Side-chain swaps in a minibinder against an archaeal DUF4070 protein

The starting design is an 81-residue minibinder that pairs its second strand with a strand of the target, a DUF4070 domain-containing protein from a Thermoplasmata archaeon. Its two helices rest on neighboring surfaces. All structures and binding changes come from a computational model, and none is measured.

Target sequence: MDGANKKHNRVEEYESTIKKIKKHGMIINASFIFGFDEDTPDIFDATIKTIEKWDIDMAEFHILTPFPGTRLYDRLKKEGRILTEEWDKYTTATVVFQPKNMSPQELFEGTRKVAKSFYTIPKIIKRTIKAFKVTKDLSIALFVLLRNLRYRERYKRQFNF

Starting design: DDDDVLVLVVREDPFLGRRLVVDIFPAADADDEDLIEVIELLLKAASDDDDGTKVFVRKISKKDDDDELDRLLDDVRRRFR

Structure prediction before any mutation:
Amino acid sequence: MDGANKKHNRVEEYESTIKKIKKHGMIINASFIFGFDEDTPDIFDATIKTIEKWDIDMAEFHILTPFPGTRLYDRLKKEGRILTEEWDKYTTATVVFQPKNMSPQELFEGTRKVAKSFYTIPKIIKRTIKAFKVTKDLSIALFVLLRNLRYRERYKRQFNF
Amino acid sequence: DDDDVLVLVVREDPFLGRRLVVDIFPAADADDEDLIEVIELLLKAASDDDDGTKVFVRKISKKDDDDELDRLLDDVRRRFR
Repeated sequence: MDGANKKHNRVEEYESTIKKIKKHGMIINASFIFGFDEDTPDIFDATIKTIEKWDIDMAEFHILTPFPGTRLYDRLKKEGRILTEEWDKYTTATVVFQPKNMSPQELFEGTRKVAKSFYTIPKIIKRTIKAFKVTKDLSIALFVLLRNLRYRERYKRQFNF
Repeated sequence: DDDDVLVLVVREDPFLGRRLVVDIFPAADADDEDLIEVIELLLKAASDDDDGTKVFVRKISKKDDDDELDRLLDDVRRRFR
């Protein structure tokens, strides 16, 4: 089973669902989690290409984090894949486990690449203009702009870009 | 396993008033139970920073048809009116 191909196929199917959600007048935050066993290094470029087609207002990019007390943590610990018990690192911003189909550094750098690609200033402006065109509501456009700028600054600090 | 899942989380944002924010979590081909645990913990962490109110969570599988999604979204809008 090829995890990158399966996730890539899923991303295309989500476009119609996203359009339907937008037709109901909702603001969309797409939250991505990278580092599942099926993920390969190809997933990051595939995600970048696909999310450019989605009509979403913002996105979050999380590194899979096996929080203590979850079945995921118990499984990864049993498999000897927990890299640290420094609990303050269990934040979705760092890699705390050994991924199955990529290195910890590939997971971190791939997530960094996706976040950097999504939160360029031109793309933020494009999403903000789109939000105003769709809603005709300046306060919604301002909300989208400010949240995108906040997330850009968060990811610039998190990933040093 | 036919568990290609999009998780919808719908919440009010105090700044937006009655507009709904939808968090979508595209499936990562993980076990449904593992994914839901992770999503619930992410939502708990996010809510500590936001003064959001209601949370409505649904799984959408590829077996669901378009009419079911429309009914779900209409139901969500009614619940948050």

Binder residues Leu20, Val22 and Ile24 form backbone hydrogen bonds with target Ile27, Asn29 and Ser31. The binder's first helix reaches target Phe36 and Arg71, and its second lies along target Lys20 and His24. Each step modifies the baseline, meaning the best design so far.

Step 1 makes the swap L6R in the first strand, where the leucine lies against target Tyr14 and Thr17. Predicted affinity falls. The variant cannot be placed reliably, but a charged side chain probably covers this uncharged patch less well than leucine.

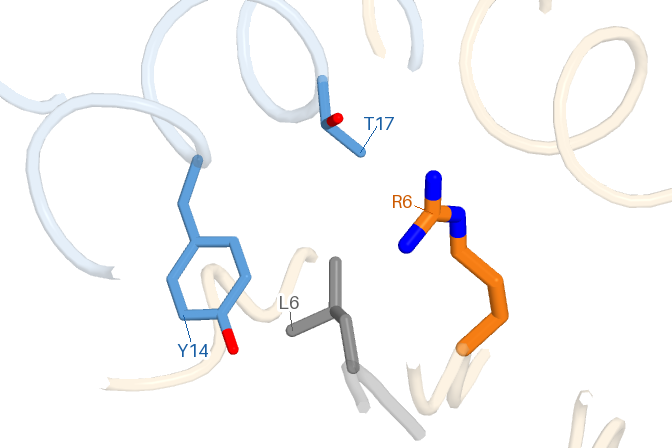
L6R overlaid on the earlier pose, with the old side chain gray, the new one orange, and target Tyr14 and Thr17 blue. Here and below, any dashes link polar atoms that lie close in one sampled model; a bond that most other predictions lack is treated as absent in the text.

Step 2 combines I24F, L42Y and L69F. Binder Ile24 touches target Ile18, Ile28 and Ala30; Leu42 touches target Ile33, His62 and Thr92; and Leu69 touches target Thr17 and Lys20. Together the swaps lower predicted affinity and leave the binding mode uncertain. One or more of the rings may be too bulky.

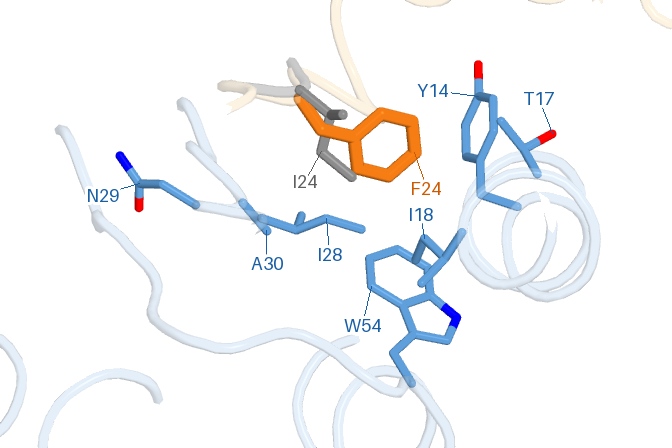
I24F among target Ile18, Ile28, Ala30 and Trp54.

Step 3, L42K, changes only the first-helix leucine that meets target Ile33, His62 and Thr92. Predicted affinity holds about level, and the baseline stays. The lysine forms a salt bridge with target Glu60 and a hydrogen bond with His62, which may offset the lost nonpolar packing.

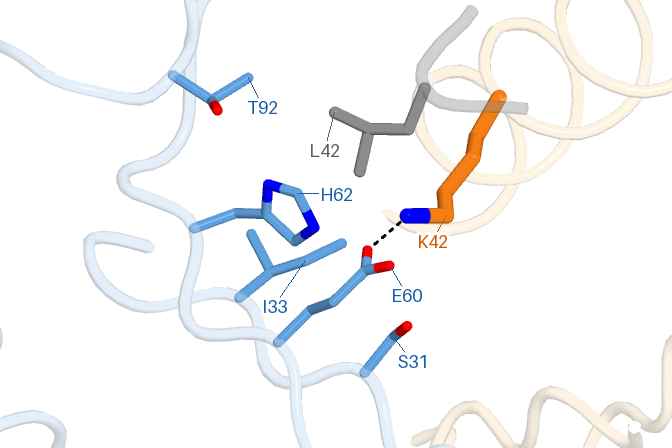
L42K near target Ile33, Glu60, His62 and Thr92.

Step 4 pairs L6K with L41F, replacing leucines that contact target Tyr14 and Thr17, and target Phe67, respectively. Predicted affinity drops, and no dependable pose emerges. As in step 1, a positive charge at position 6 may be unwelcome, although L41F could also contribute.

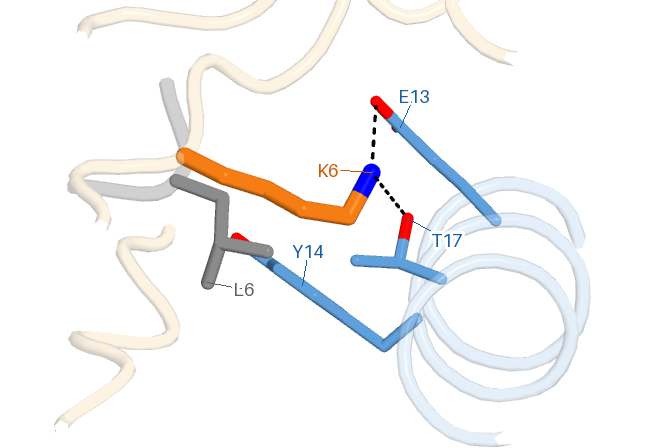
L6K beside target Glu13, Tyr14 and Thr17.

Step 5 introduces D3Y, P26M and R77H. Binder Asp3 has no stable contact, Pro26 nestles against target Tyr14, Phe32 and Trp54, and Arg77 hydrogen-bonds to target His24 and touches Met26. The result is a fall in predicted affinity. With three swaps and no trustworthy pose, the cause is unresolved.

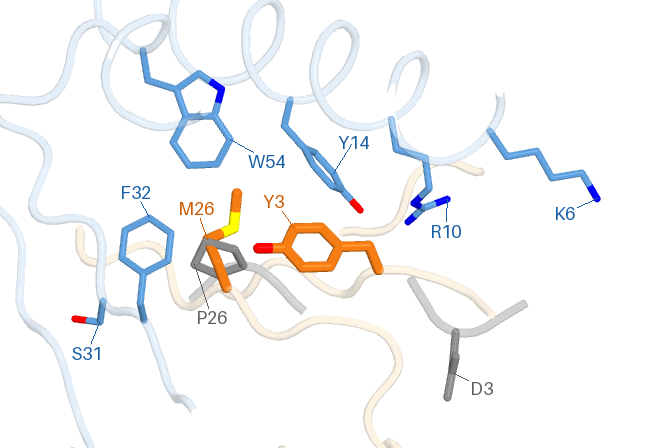
P26M and D3Y with target Arg10, Tyr14, Phe32 and Trp54.

Step 6 makes F15L, at a loop residue touching target Phe143, and I24V, at the strand residue facing target Ile18, Ile28 and Ala30. Predicted affinity declines. The placement is uncertain, but both swaps shrink nonpolar side chains and may loosen the packing.

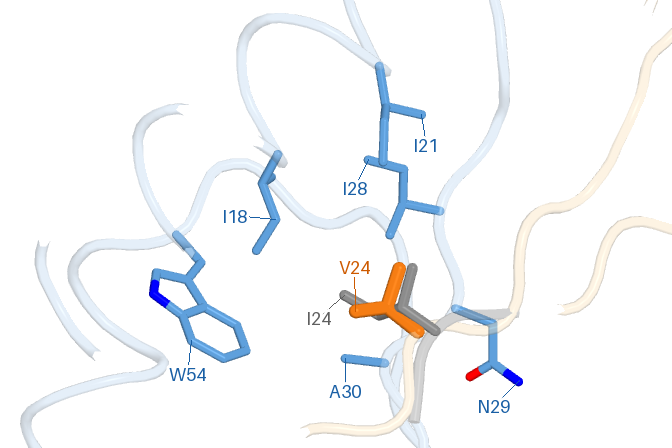
I24V near target Ile18, Ile28 and Ala30.

Step 7 combines V21I, V22A and R77K. Binder Val21 grazes target Ile27, Val22 presses against target Ile21 and Met26, and Arg77 engages target His24 and Met26. Predicted affinity rises sharply, and all three swaps enter the baseline. Binder Ile21 makes only light contacts, while Ala22 keeps the strand pairing and its contact with target Met26. Lys77 hydrogen-bonds to both the backbone and side chain of target His24. A smaller residue at 22 may let the strands settle together, but no swap can be credited separately.

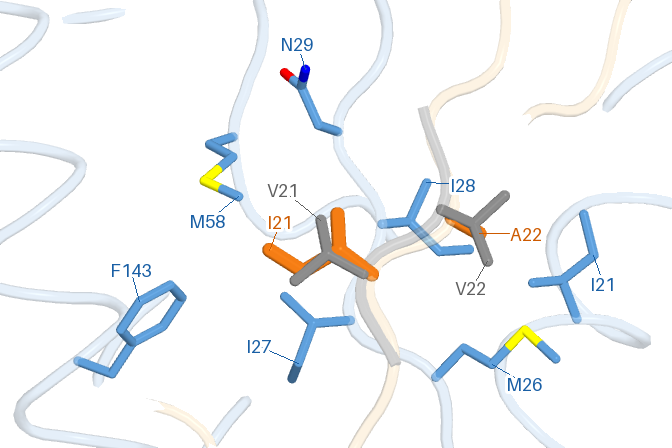
V22A and V21I with target Ile21, Met26, Ile27 and Asn29.

Step 8 makes D23A, I24A and E37R. In the starting pose, binder Asp23 hydrogen-bonds to target Asn29, Ile24 sits against target Ile18 and Ile28, and Glu37 meets target Thr70 and the Arg71 backbone. Predicted affinity falls steeply, with no reliable pose. Losing the isoleucine's packing is a plausible cause, consistent with steps 2 and 6, though the removed hydrogen bond and reversed charge may also matter.

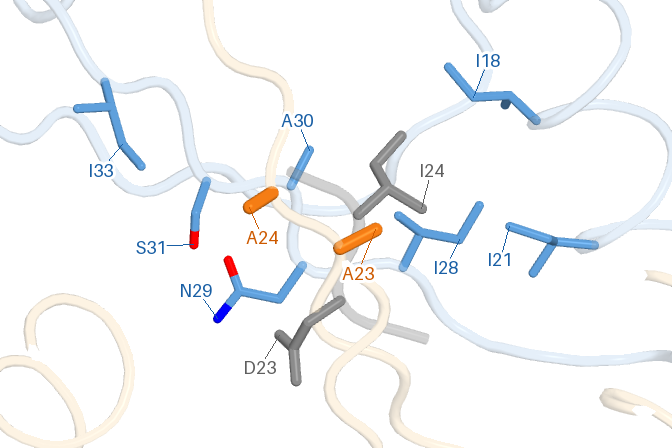
I24A and D23A beside target Ile18, Ile28, Asn29 and Ala30.

Step 9 introduces D1E, D4Y and A22I. Binder Asp1 has no lasting contact, Asp4 brushes target Arg10, and Ala22 touches target Met26. A large fall in predicted affinity follows. Ile22 reaches target Ile21, and Tyr4 lies on target Tyr14 and Thr17, while binder Val5 and Leu6 lose their hold on Tyr14. Binder Asp13 also loses its salt bridge to target Arg147. The tyrosine may displace its neighbors, or bulk at 22 may shift the paired strands.

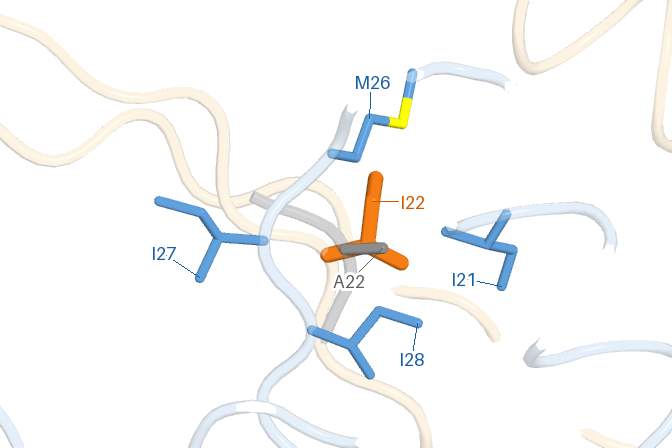
A22I near target Ile21, Met26, Ile27 and Ile28.

Step 10 combines D1S, L16P and D74L. Binder Asp1 has no steady partner, Leu16 rests on target Ile27 and Phe143, and Asp74 skims target His24. Predicted affinity goes down. Leu74 now packs against His24, but Pro16 retains only Phe143, and binder Arg19 loses its hydrogen bond to the target Gly25 backbone. Proline may distort this binder loop.

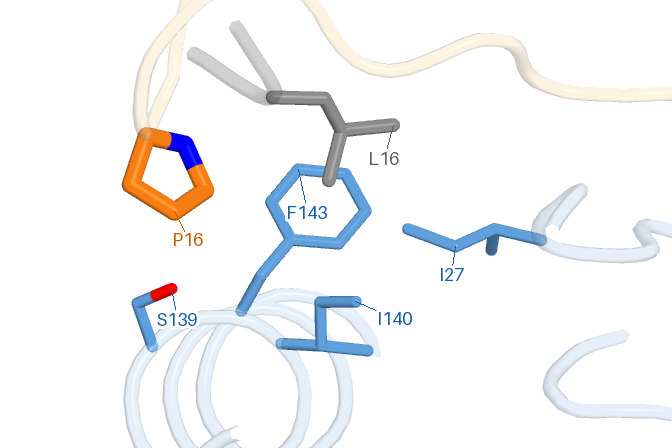
L16P with target Ile27, Ile140 and Phe143.

Step 11, F25A, removes a second-strand ring that lies against target Ser31. Predicted affinity rises, and the swap is carried forward. The alanine only grazes Ser31, while binder Ile39 gains contact with target Ile33 and Asp34 packs against target Arg71. The ring probably gains little from a small polar partner and may obstruct the first helix.

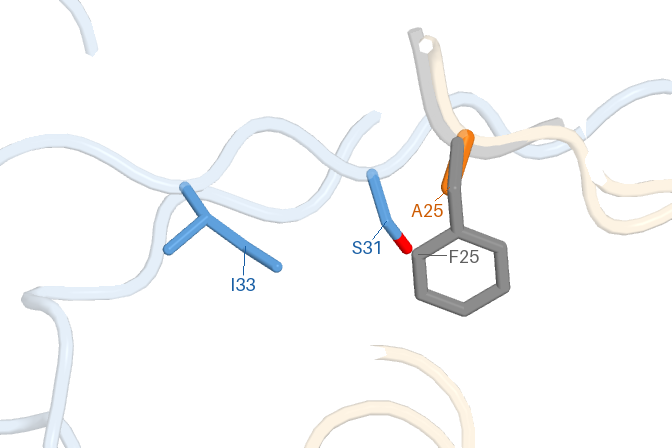
F25A beside target Ser31 and Ile33.

Step 12 makes E33D and D34E in the first helix, where Glu33 lightly touches target Arg71 and Asp34 forms a salt bridge with it. The pair raises predicted affinity and joins the baseline. Asp33 forms salt bridges with target Arg71 and Arg75, while Glu34 lies against target Phe36, close to the like-charged Glu38. Net charge is unchanged, so better placement of the acids likely explains the gain.

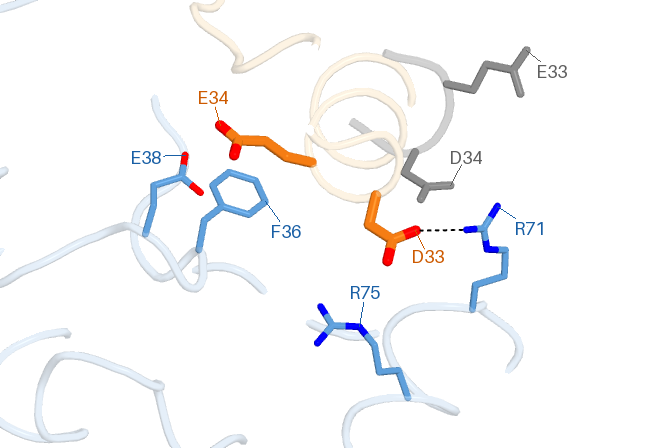
D34E and E33D near target Phe36, Glu38, Arg71 and Arg75, with the old binder overlaid on the new pose.

Step 13, E37Q, neutralizes a glutamate that now contacts target Phe36, Leu64 and Leu72. Predicted affinity falls. The glutamine hydrogen-bonds to target Thr70 and the Phe67 backbone, and repulsion near target Glu38 eases, so the contacts do not readily explain the loss. A negative charge may suit this region because target Arg71 and Arg75 are nearby.

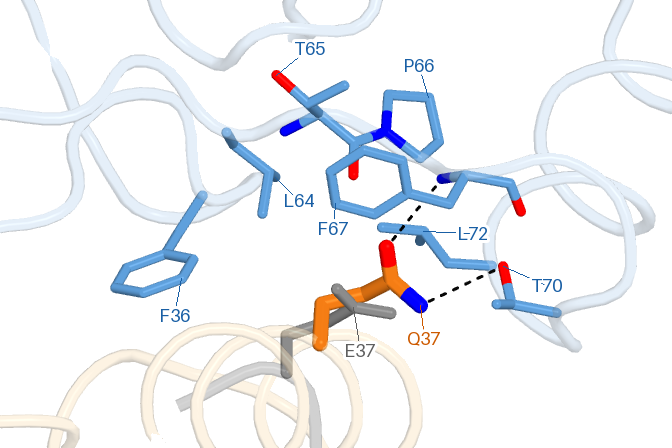
E37Q among target Phe36, Leu64, Phe67, Thr70 and Leu72.

Step 14 pairs V5D with K77I. The backbone of binder Val5 hydrogen-bonds to target Tyr14, and Lys77 bonds to target His24 and touches Met26. Predicted affinity drops sharply. Ile77 keeps the packing but cannot supply the hydrogen bonds. Asp5 retains its backbone bond, while binder Asp4 now sits near target Glu13. Both lost bonding and acid repulsion could contribute.

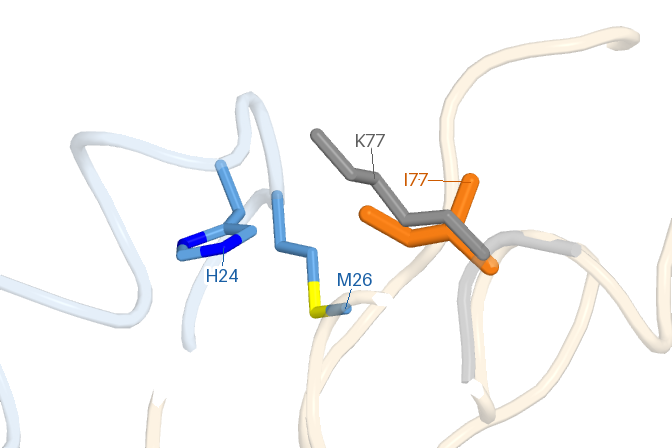
K77I beside target His24 and Met26.

Step 15 combines V5D, L41I and A45L. Binder Val5 bonds to target Tyr14, Leu41 touches target Ile33 and His62, and Ala45 has no consistent contact. Predicted affinity falls, leaving the baseline unchanged. Asp5 keeps the backbone bond, Ile41 trades Ile33 for target Phe67 and Thr92, and Leu45 reaches His62. V5D is a suspect because step 14 shares it, but it is never tested alone.

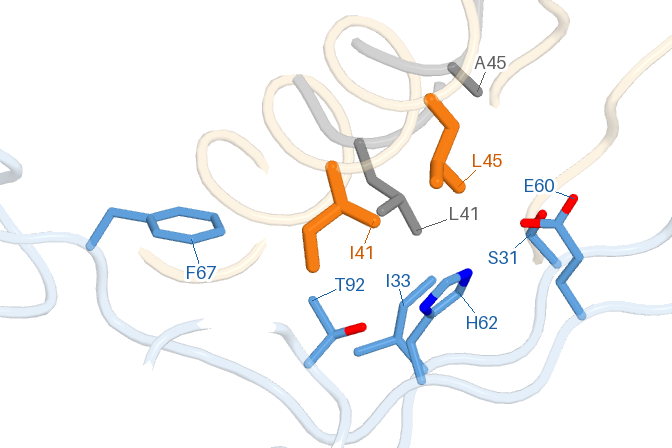
L41I and A45L with target Ile33, His62, Phe67 and Thr92.

The best design is the baseline from step 12, carrying V21I, V22A, F25A, E33D, D34E and R77K. Its interface is modelled with confidence, and its predicted affinity is far above that of the start.

Final design: DDDDVLVLVVREDPFLGRRLIADIAPAADADDDELIEVIELLLKAASDDDDGTKVFVRKISKKDDDDELDRLLDDVKRRFR

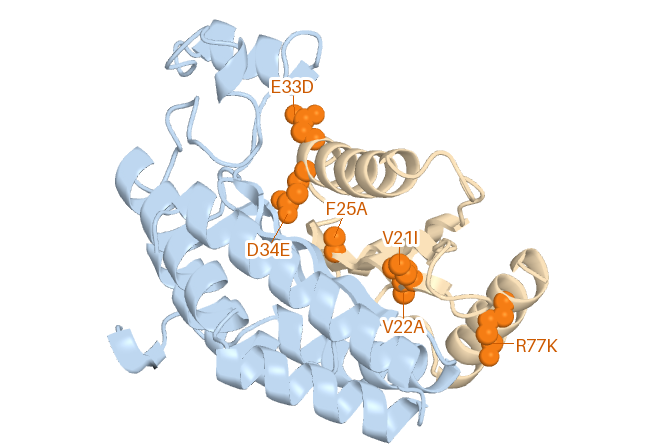
The final complex, with the target pale blue, the binder pale orange and the changed side chains as orange spheres.

The predictions favor a binder strand paired with target Ile27 through Ser31, with alanine at binder position 25, probably a small residue at 22, and isoleucine at 24 facing target Ile18 and Ile28. In the first helix they favor acids at 33, 34 and 37, near target Phe36, Arg71 and Arg75, while position 42 accepts leucine or lysine. Position 77 appears to need a long hydrogen-bond donor for target His24, and positions 6, 15 and 16 suit nonpolar side chains covering target Tyr14 and Phe143.

Single swaps argue against arginine at 6, phenylalanine at 25 and glutamine at 37. Combined swaps suggest, less firmly, avoiding tyrosine at 4, aspartate at 5, proline at 16, a larger or smaller residue at 24, and a purely nonpolar one at 77.